# Shaping a minibinder for a GNAT acetyltransferase

A methionine, greasy and flexible, sits on a target helix among charged and polar neighbours. Together with a nearby proline, a leucine and several lysines, it forms the site studied here, on a GNAT family acetyltransferase from Gammaproteobacteria. All structures and outcomes below come from computed predictions, and no affinity has been measured.

Target sequence: MQIYSLKDKPEHLMQLAKWHHAEWSYLNPARSFEERVTEMKEDLQGKPIPTTYVAEVDGRLLGSATILADDMSSHPELTPWLASVYVDDAQRGKGIGSTLVRRVMQHAREHGVKRLYLYTPDQEQLYARLGWSLLSRESYNGTMVTIMSIDFD

Starting binder: NRPKSQAEIEFDEALGVMSRFQDAVERRKREQGPEVGAEEDDRNYRLISAKIKEKWKNVEAAEAARKAAQ

Folding the sequences together gives this model.
């Protein structure tokens, strides 16, 4: 398994957009698939944020994780975010998600990020095991989510 | 606010081909099962992926040329 920036593997953009839309469109129902594709093209620009990392074996996409400046519209003061952590269903339980998250955490540290945020409806214990701390819980578009953070020194 | 370059238009078109291909594959799998046409699906995915890579390299080359001319 190899981890790449999406900028280096743009052929995966459309599959990721389809996976992300299927998985999370209910959290942001006004956001169209076309808007998601357009936003993901920002990951191709080579800036430290936004950046998406992908996991790949033999040209097969296994999953992704993203660092973004803005994620929850209810918390514009929180930035940046770990977002869009996704692993292909057939590949789950193999540590791929944790590997992608650690790569994004490393990317954040390398670029001087002091605190990184995330929100999750159902993966609090995964992120706690990776060193993330609970900040709060709230309803976001009808779904209870946990907001978490991690500090880099 | 800059208009898209020809390279960017072609890259977007290649992404669109992948999107329509994947929609068609999903529909066929629902109607006929996952194994009908699987080898051809894999070949087509690889061909479309190669086209996307090519078009992205053209975007990068056009961007480098534009920056060099500034």
């Amino acid at each position: 398994m190899q981890i790449y920036s999406l900028k280096d593997k743009p052929e995966h953009l459309m599959q990721l957009a389809k996976w992300h839309h299927a998985e999370w469109s209910y959290l942001n129902p006004a956001r169209s698939f076309e808007e998601r594709v357009t936003e993901m093209k920002e990951d191709l620009q080579g800036k430290p944020i936004p950046t998406t990392y992908v996991a790949e074996v033999d040209g097969r996409l296994l999953g992704s994780a993203t660092i973004l400046a803005d994620d929850m519209s209810s918390h514009p003061e929180l930035t940046p975010w770990l977002a869009s952590v996704y692993v292909d269903d057939a590949q789950r339980g193999k540590g791929i998600g944790s590997t992608l998250v650690r790569r994004v955490m490393q990317h954040a540290r390398e670029h001087g990020v002091k605190r990184l945020y995330l929100y999750t409806p159902d993966q609090e214990q995964l992120y706690a095991r990776l060193g993330w701390s609970l900040l709060s819980r709230e309803s976001y578009n009808g779904t209870m989510v946990t907001i978490m953070s991690i500090d880099f020194d | 606010n800059r208009p898209k370059s020809q390279a960017e238009i072609e890259f977007d078109e290649a992404l669109g081909v992948m999107s329509r291909f994947q929609d068609a594959v999903e529909r066929r799998k629902r109607e006929q099962g996952p194994e009908v046409g699987a080898e051809e699906d894999d070949r087509n995915y690889r061909l479309i992926s190669a086209k996307i890579k090519e078009k992205w390299k053209n975007v990068e080359a056009a961007e480098a040329a534009r920056k060099a001319a500034q």

The 70-residue binder meets the target with two helices. The first carries Phe11, Asp12, Leu15, Met18, Ser19, Gln22 and Asp23, and the second carries Ser49, Ile52, Lys53 and Trp56. Each variant makes one change to the current lead, initially the starting binder, and is compared with it.

## Phe11 to Leu

Can leucine stand in for the binder's Phe11? Predicted affinity decreases sharply. The ring rests against target Pro10 and Leu44, whereas leucine finds no lasting partner, and binder Leu15 and Trp56 also lose contacts. Leucine is probably too short to fill this nonpolar patch.

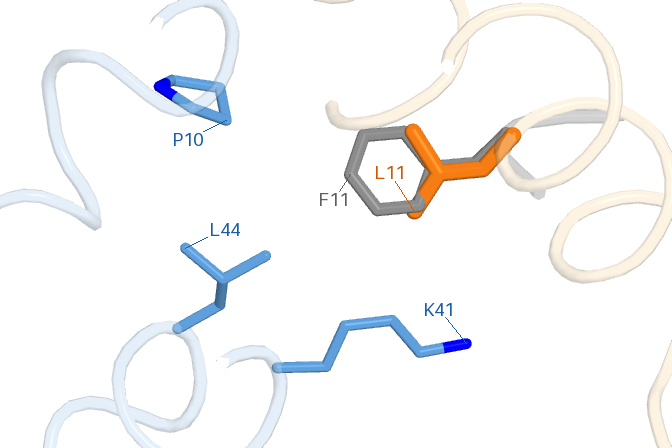
Phe11 to Leu near target Pro10, Lys41 and Leu44, with the old side chain in gray, the new one in orange and target residues in blue. Throughout, dashed lines are the polar contacts of just the one model drawn; only those that persist from model to model count as bonds in the text.

## Ile52 to Asn

What happens with a polar residue at position 52 of the second helix? The change is predicted to be severely damaging. Isoleucine lies against target Glu11, and with asparagine the model cannot place the binder reliably. Although glutamate ends in a charge, its stem is nonpolar and may need a hydrophobic neighbour.

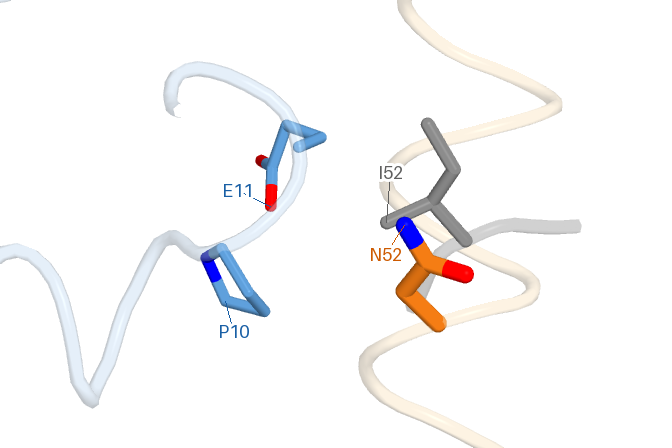
Ile52 to Asn, with the variant superimposed on the earlier design's pose, beside target Pro10 and Glu11.

## Leu15 to Phe

Is there room for a ring at binder position 15? This variant is far less likely to bind, by the model. Phenylalanine keeps leucine's contact with target Leu13 and reaches Lys41, but binder Ser19 loses its hydrogen bond to target Lys18. The rigid ring may nudge the helix out of place.

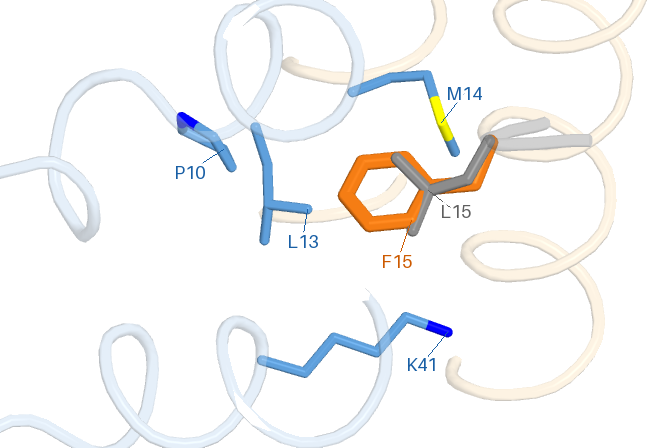
Leu15 to Phe, shown with target Pro10, Leu13, Met14 and Lys41.

## Ser49 to Thr

Does an extra methyl group matter at binder position 49? It is predicted to be deleterious. Both residues touch target Glu11, but on the other helix Met18 lets go of target Met14, and Gln22 parts from Gln15 and Lys18. New contacts form elsewhere, suggesting that the branched side chain shifts the binder into a poorer fit.

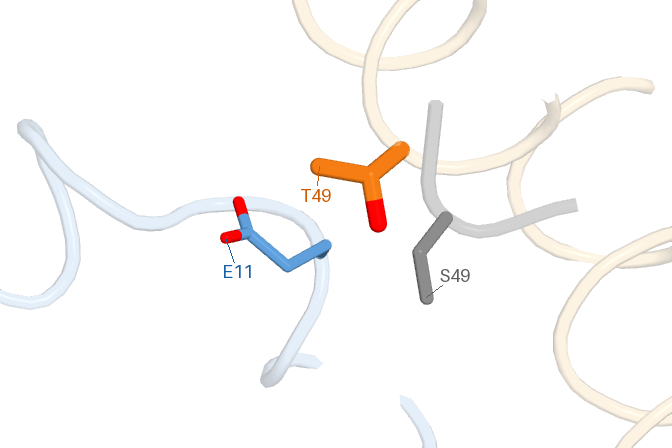
Ser49 to Thr beside target Glu11.

## Asp12 to Tyr

Can an aromatic ring replace the charge of binder Asp12? Predicted affinity decreases by a large margin. Aspartate forms a salt bridge with target Lys41, while tyrosine only leans against it, and binder Leu15 and Ser19 lose contacts too. This lysine appears to want an opposite charge.

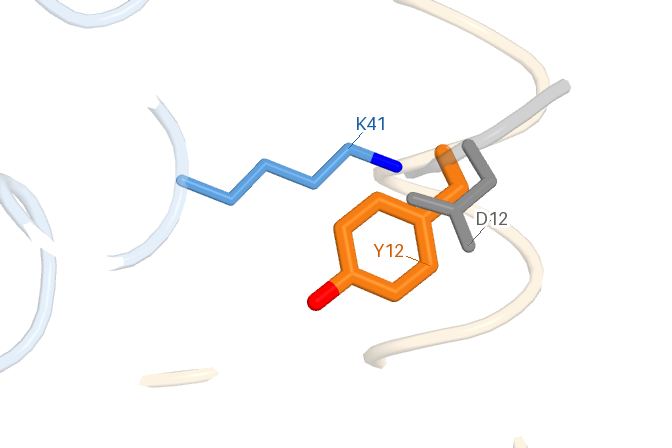
Asp12 to Tyr beside target Lys41.

## Ile52 to Tyr

How does a larger residue fare at binder position 52? Tyrosine is predicted to be highly deleterious. In place of isoleucine's contact with target Glu11, there is no dependable docking arrangement to inspect. Taken with asparagine, this suggests a need for a compact, nonpolar side chain.

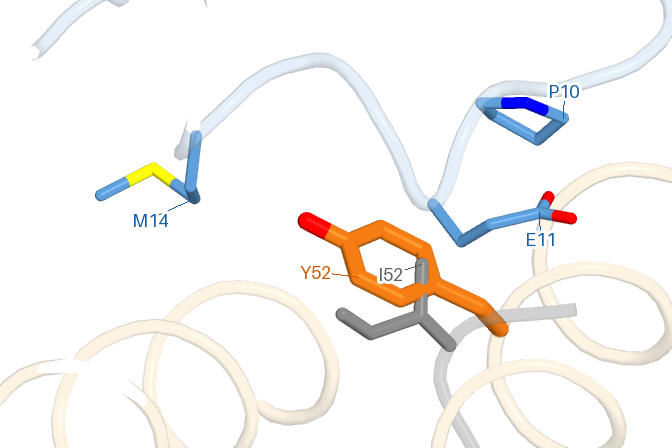
Ile52 to Tyr, shown with target Pro10, Glu11 and Met14.

## Met18 to Ser

Does binder position 18 need its long side chain? Serine is predicted to be tolerated, with no clear gain, so the lead keeps methionine. Both residues touch target Met14, and the loss of hydrogen bonds at binder Gln22 and Trp56 has little net effect. Methionine's length seems dispensable here.

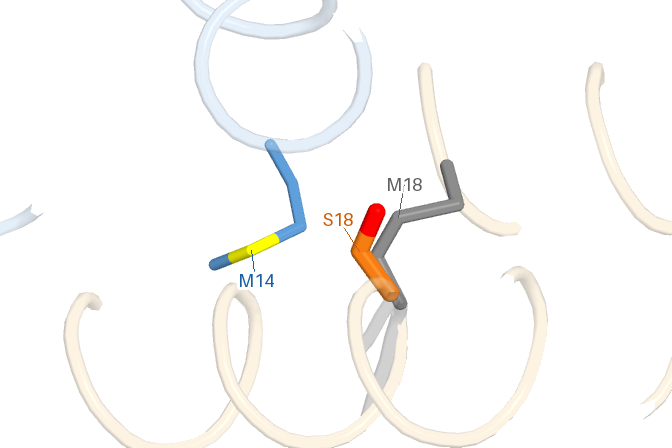
Met18 to Ser beside target Met14.

## Phe11 to Ser

And what about serine at binder position 11? By the model, the variant is much less likely to bind. Without the ring that covers target Pro10 and Leu44, the binder's placement becomes uncertain. As with leucine, the result points to a need for a large hydrophobic surface.

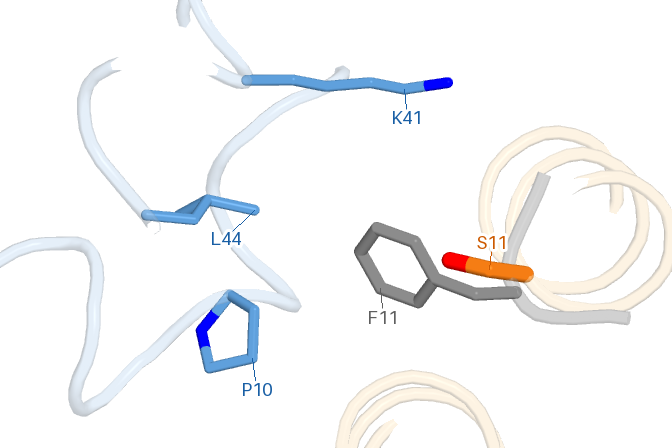
Phe11 to Ser, shown with target Pro10, Lys41 and Leu44.

## Trp56 to Phe

What does a smaller ring do at binder position 56? Predicted affinity increases, and this variant becomes the current lead. Tryptophan touches target Pro10 and Leu44 and hydrogen bonds to the backbone of Lys7. Phenylalanine gives up that bond but lies against all of these residues, while binder Ile52 now reaches Pro10. A snugger fit plausibly outweighs the lost bond.

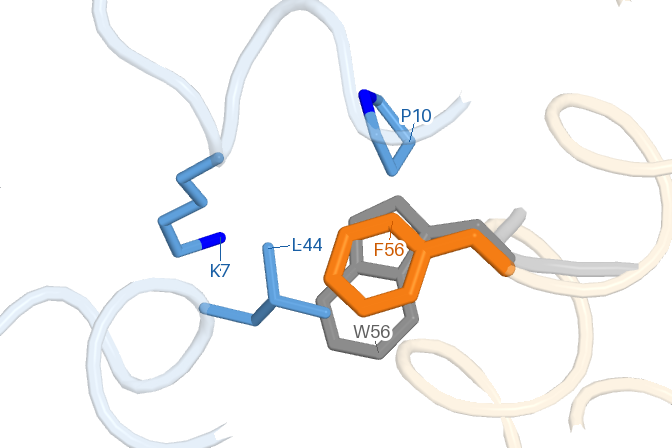
Trp56 to Phe among target Lys7, Pro10 and Leu44.

## Ser19 to Val

With Phe56 in place, how does valine suit binder position 19? The change is predicted to be damaging. Valine keeps serine's contact with target Met14 and adds Phe33, so the contacts do not explain the result. Its branching close to the backbone may sit poorly in this helix.

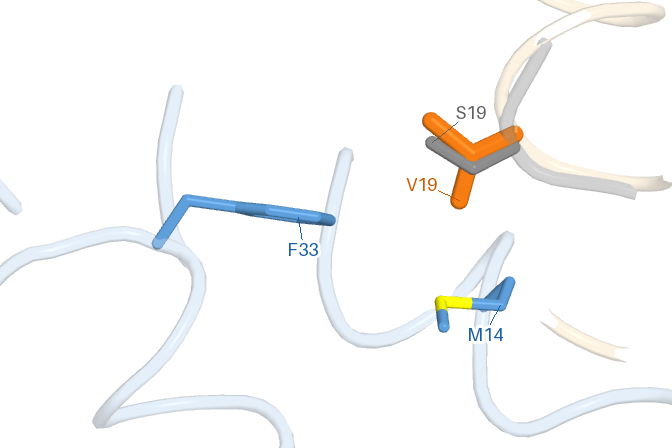
Ser19 to Val near target Met14 and Phe33.

## Lys53 to Glu

What follows from reversing the charge at binder position 53? Predicted affinity decreases. Lysine lies along target Glu11 and forms a salt bridge with it, though it also sits near the like charge of target Lys9. Glutamate instead faces Glu11 with a negative charge, probably turning attraction into repulsion.

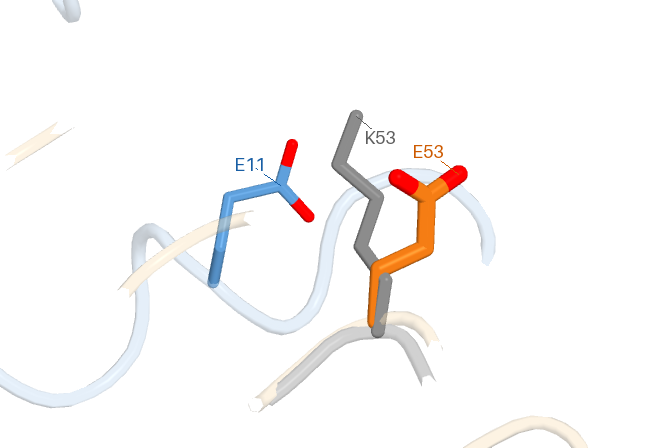
Lys53 to Glu beside target Glu11.

## Leu15 to Ser

Can a small polar residue serve at binder position 15? It is predicted to be strongly deleterious. In the current lead, leucine touches target Leu13 and Met14, but serine reaches only Met14, and binder Met18 and Ile52 also lose contacts. Serine likely leaves this hydrophobic spot underfilled.

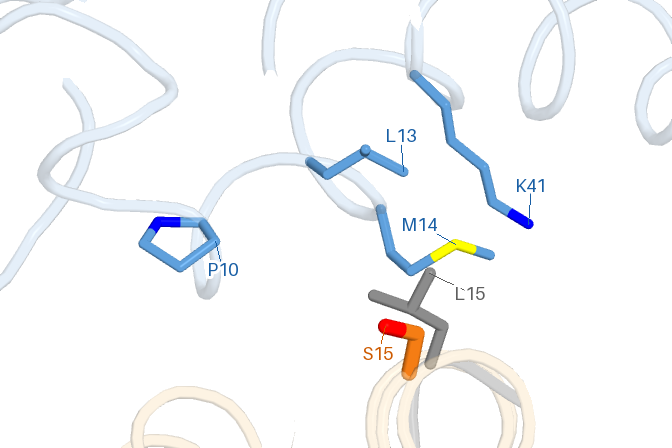
Leu15 to Ser, shown with target Pro10, Leu13, Met14 and Lys41.

## Ser19 to Leu

Does leucine behave like valine at binder position 19? It is predicted to be neutral, and serine stays. Leucine extends the contact from target Met14 to Lys18 and Phe33 without evident benefit. Since it branches farther from the backbone, valine's penalty may reflect shape more than hydrophobicity.

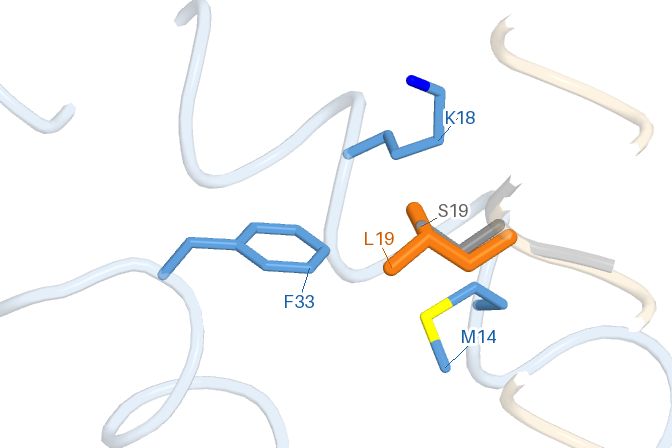
Ser19 to Leu near target Met14, Lys18 and Phe33.

## Gln22 to Leu

What if binder Gln22 trades its amide for a hydrocarbon? The change is predicted to be advantageous, and it joins Phe56 in the current lead. Glutamine touches and hydrogen bonds to target Gln15. Leucine cannot make that bond, but nestles against Met14, Gln15 and Lys18, while binder Tyr45 gains contact with target His12. Covering the methionine and its neighbours' nonpolar stems appears to be worth more than the hydrogen bond.

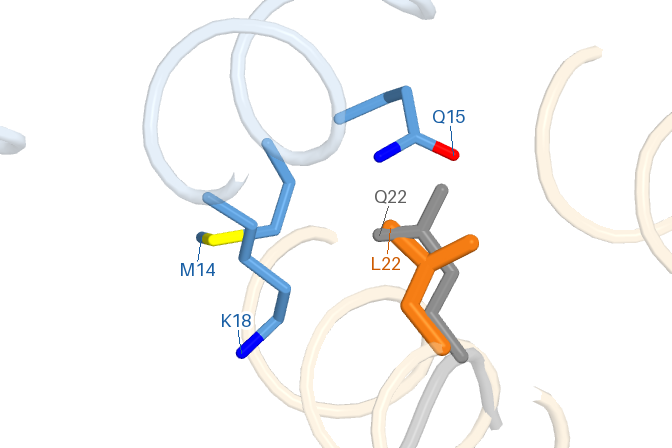
Gln22 to Leu among target Met14, Gln15 and Lys18.

## Leu22 to Ala

Would alanine do the same job at binder position 22? The variant is less likely to bind, by the model, so leucine stays. Alanine still touches target Lys18 but falls short of Met14 and Gln15. This suggests that leucine contributes through its reach, beyond simply removing a polar group.

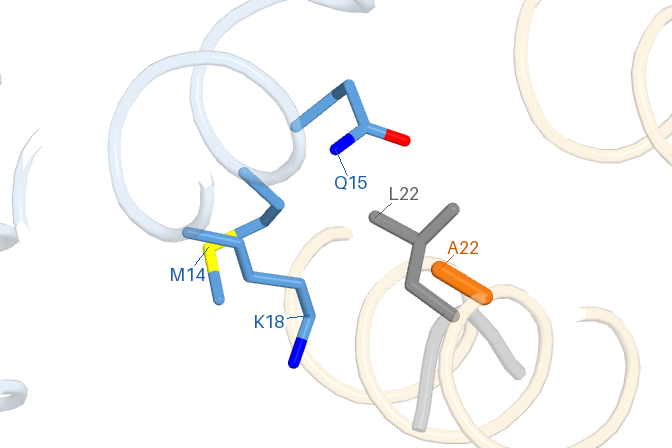
Leu22 to Ala, shown with target Met14, Gln15 and Lys18.

## Ser19 to Asn

How does an amide fare at binder position 19? Asparagine is predicted to be tolerated, without displacing the current lead. In that lead, serine touches target Met14 and hydrogen bonds to Lys18. Asparagine does the same, which fits the similar outcome.

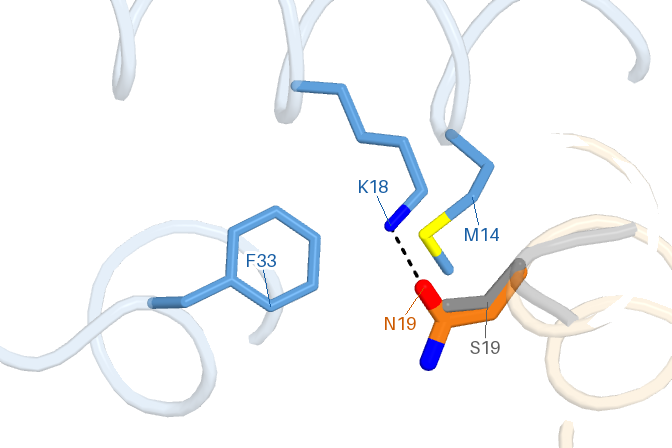
Ser19 to Asn near target Met14, Lys18 and Phe33.

## Ser19 to Phe

What does an aromatic ring do at the same position? Predicted affinity is essentially unchanged, and serine is kept. Phenylalanine exchanges the hydrogen bond to target Lys18 for side-chain contact with Lys18 and Phe33, while still touching Met14. The position seems open enough to accept varied sizes and polarities.

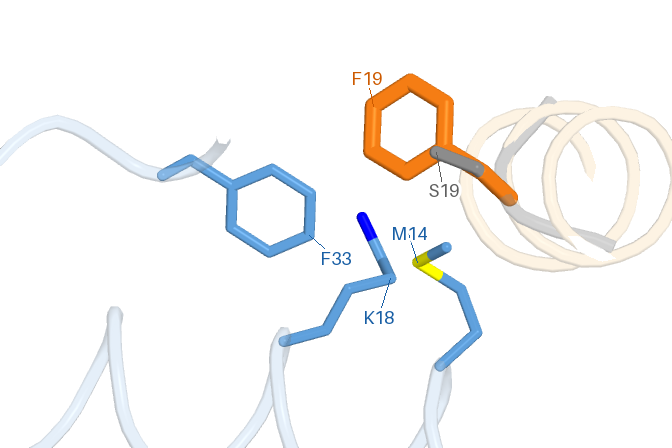
Ser19 to Phe near target Met14, Lys18 and Phe33.

## Leu15 to Met

Can methionine take over at binder position 15? The change is predicted to be neutral, so leucine remains. In the current lead, leucine only grazes target Met14 and Lys41, whereas methionine settles against Leu13 and Met14. Alongside phenylalanine and serine, this suggests that a medium-sized, nonaromatic hydrophobic residue fits best.

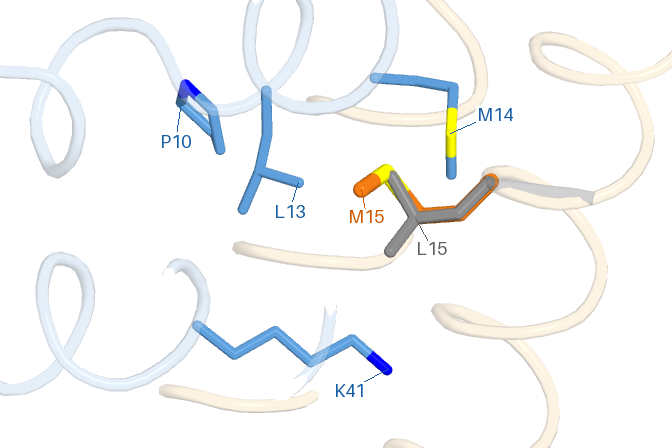
Leu15 to Met, shown with target Pro10, Leu13, Met14 and Lys41.

## Met18 to Trp

How does binder position 18 respond to tryptophan? The change is predicted to be very damaging. Tryptophan retains the contact with target Met14 and adds a hydrogen bond to the backbone of Glu11. However, binder Tyr45 leaves target His12, and binder Arg46 loses its bond to the backbone of target Asp58. Since serine is tolerated here, the likely problem is bulk that displaces the second helix.

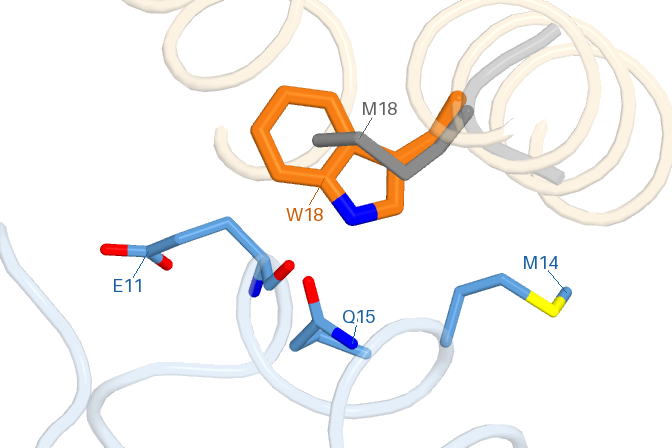
Met18 to Trp near target Glu11, Met14 and Gln15.

## The resulting design

The best design overall carries Trp56 to Phe and Gln22 to Leu. It is far more likely to bind than the starting binder, by the model, and its interface is predicted with confidence.

Final binder: NRPKSQAEIEFDEALGVMSRFLDAVERRKREQGPEVGAEEDDRNYRLISAKIKEKFKNVEAAEAARKAAQ

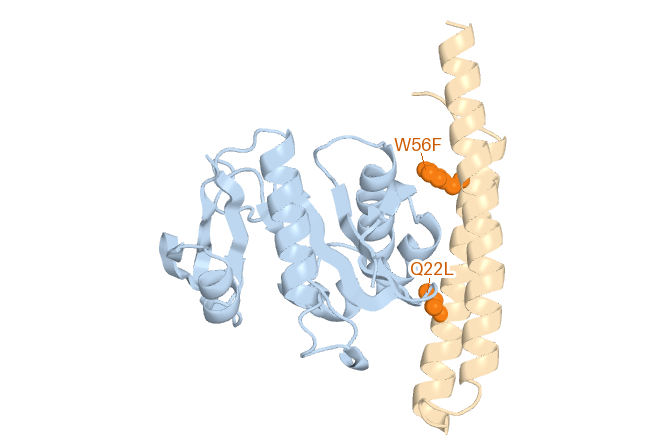
The final complex, with the target in pale blue, the binder in pale orange and the side chains that differ from the start as orange spheres.

## What this target wants

The predictions favor well-fitted hydrophobic side chains on two patches. Around target Pro10 and Leu44, they prefer phenylalanine at binder positions 11 and 56, with isoleucine at 52 against nearby Glu11. Around target Met14, they prefer leucine at binder position 22 and leucine or methionine at 15.

Complementary charges border these patches. The predictions favor binder Asp12 opposite target Lys41, and binder Lys53 opposite target Glu11. The final model also pairs binder Asp23 with target Lys18 and binder Glu60 with target Lys7, though no variant tests these positions.

Binder position 18 accepts methionine or serine, and position 19 accepts serine, asparagine, leucine or phenylalanine. The predictions disfavor shrinking the side chains at 11, 15 and 22, bulky rings at 15, 18 and 52, a polar residue at 52, branching near the backbone at 19 and 49, and giving up either tested salt bridge.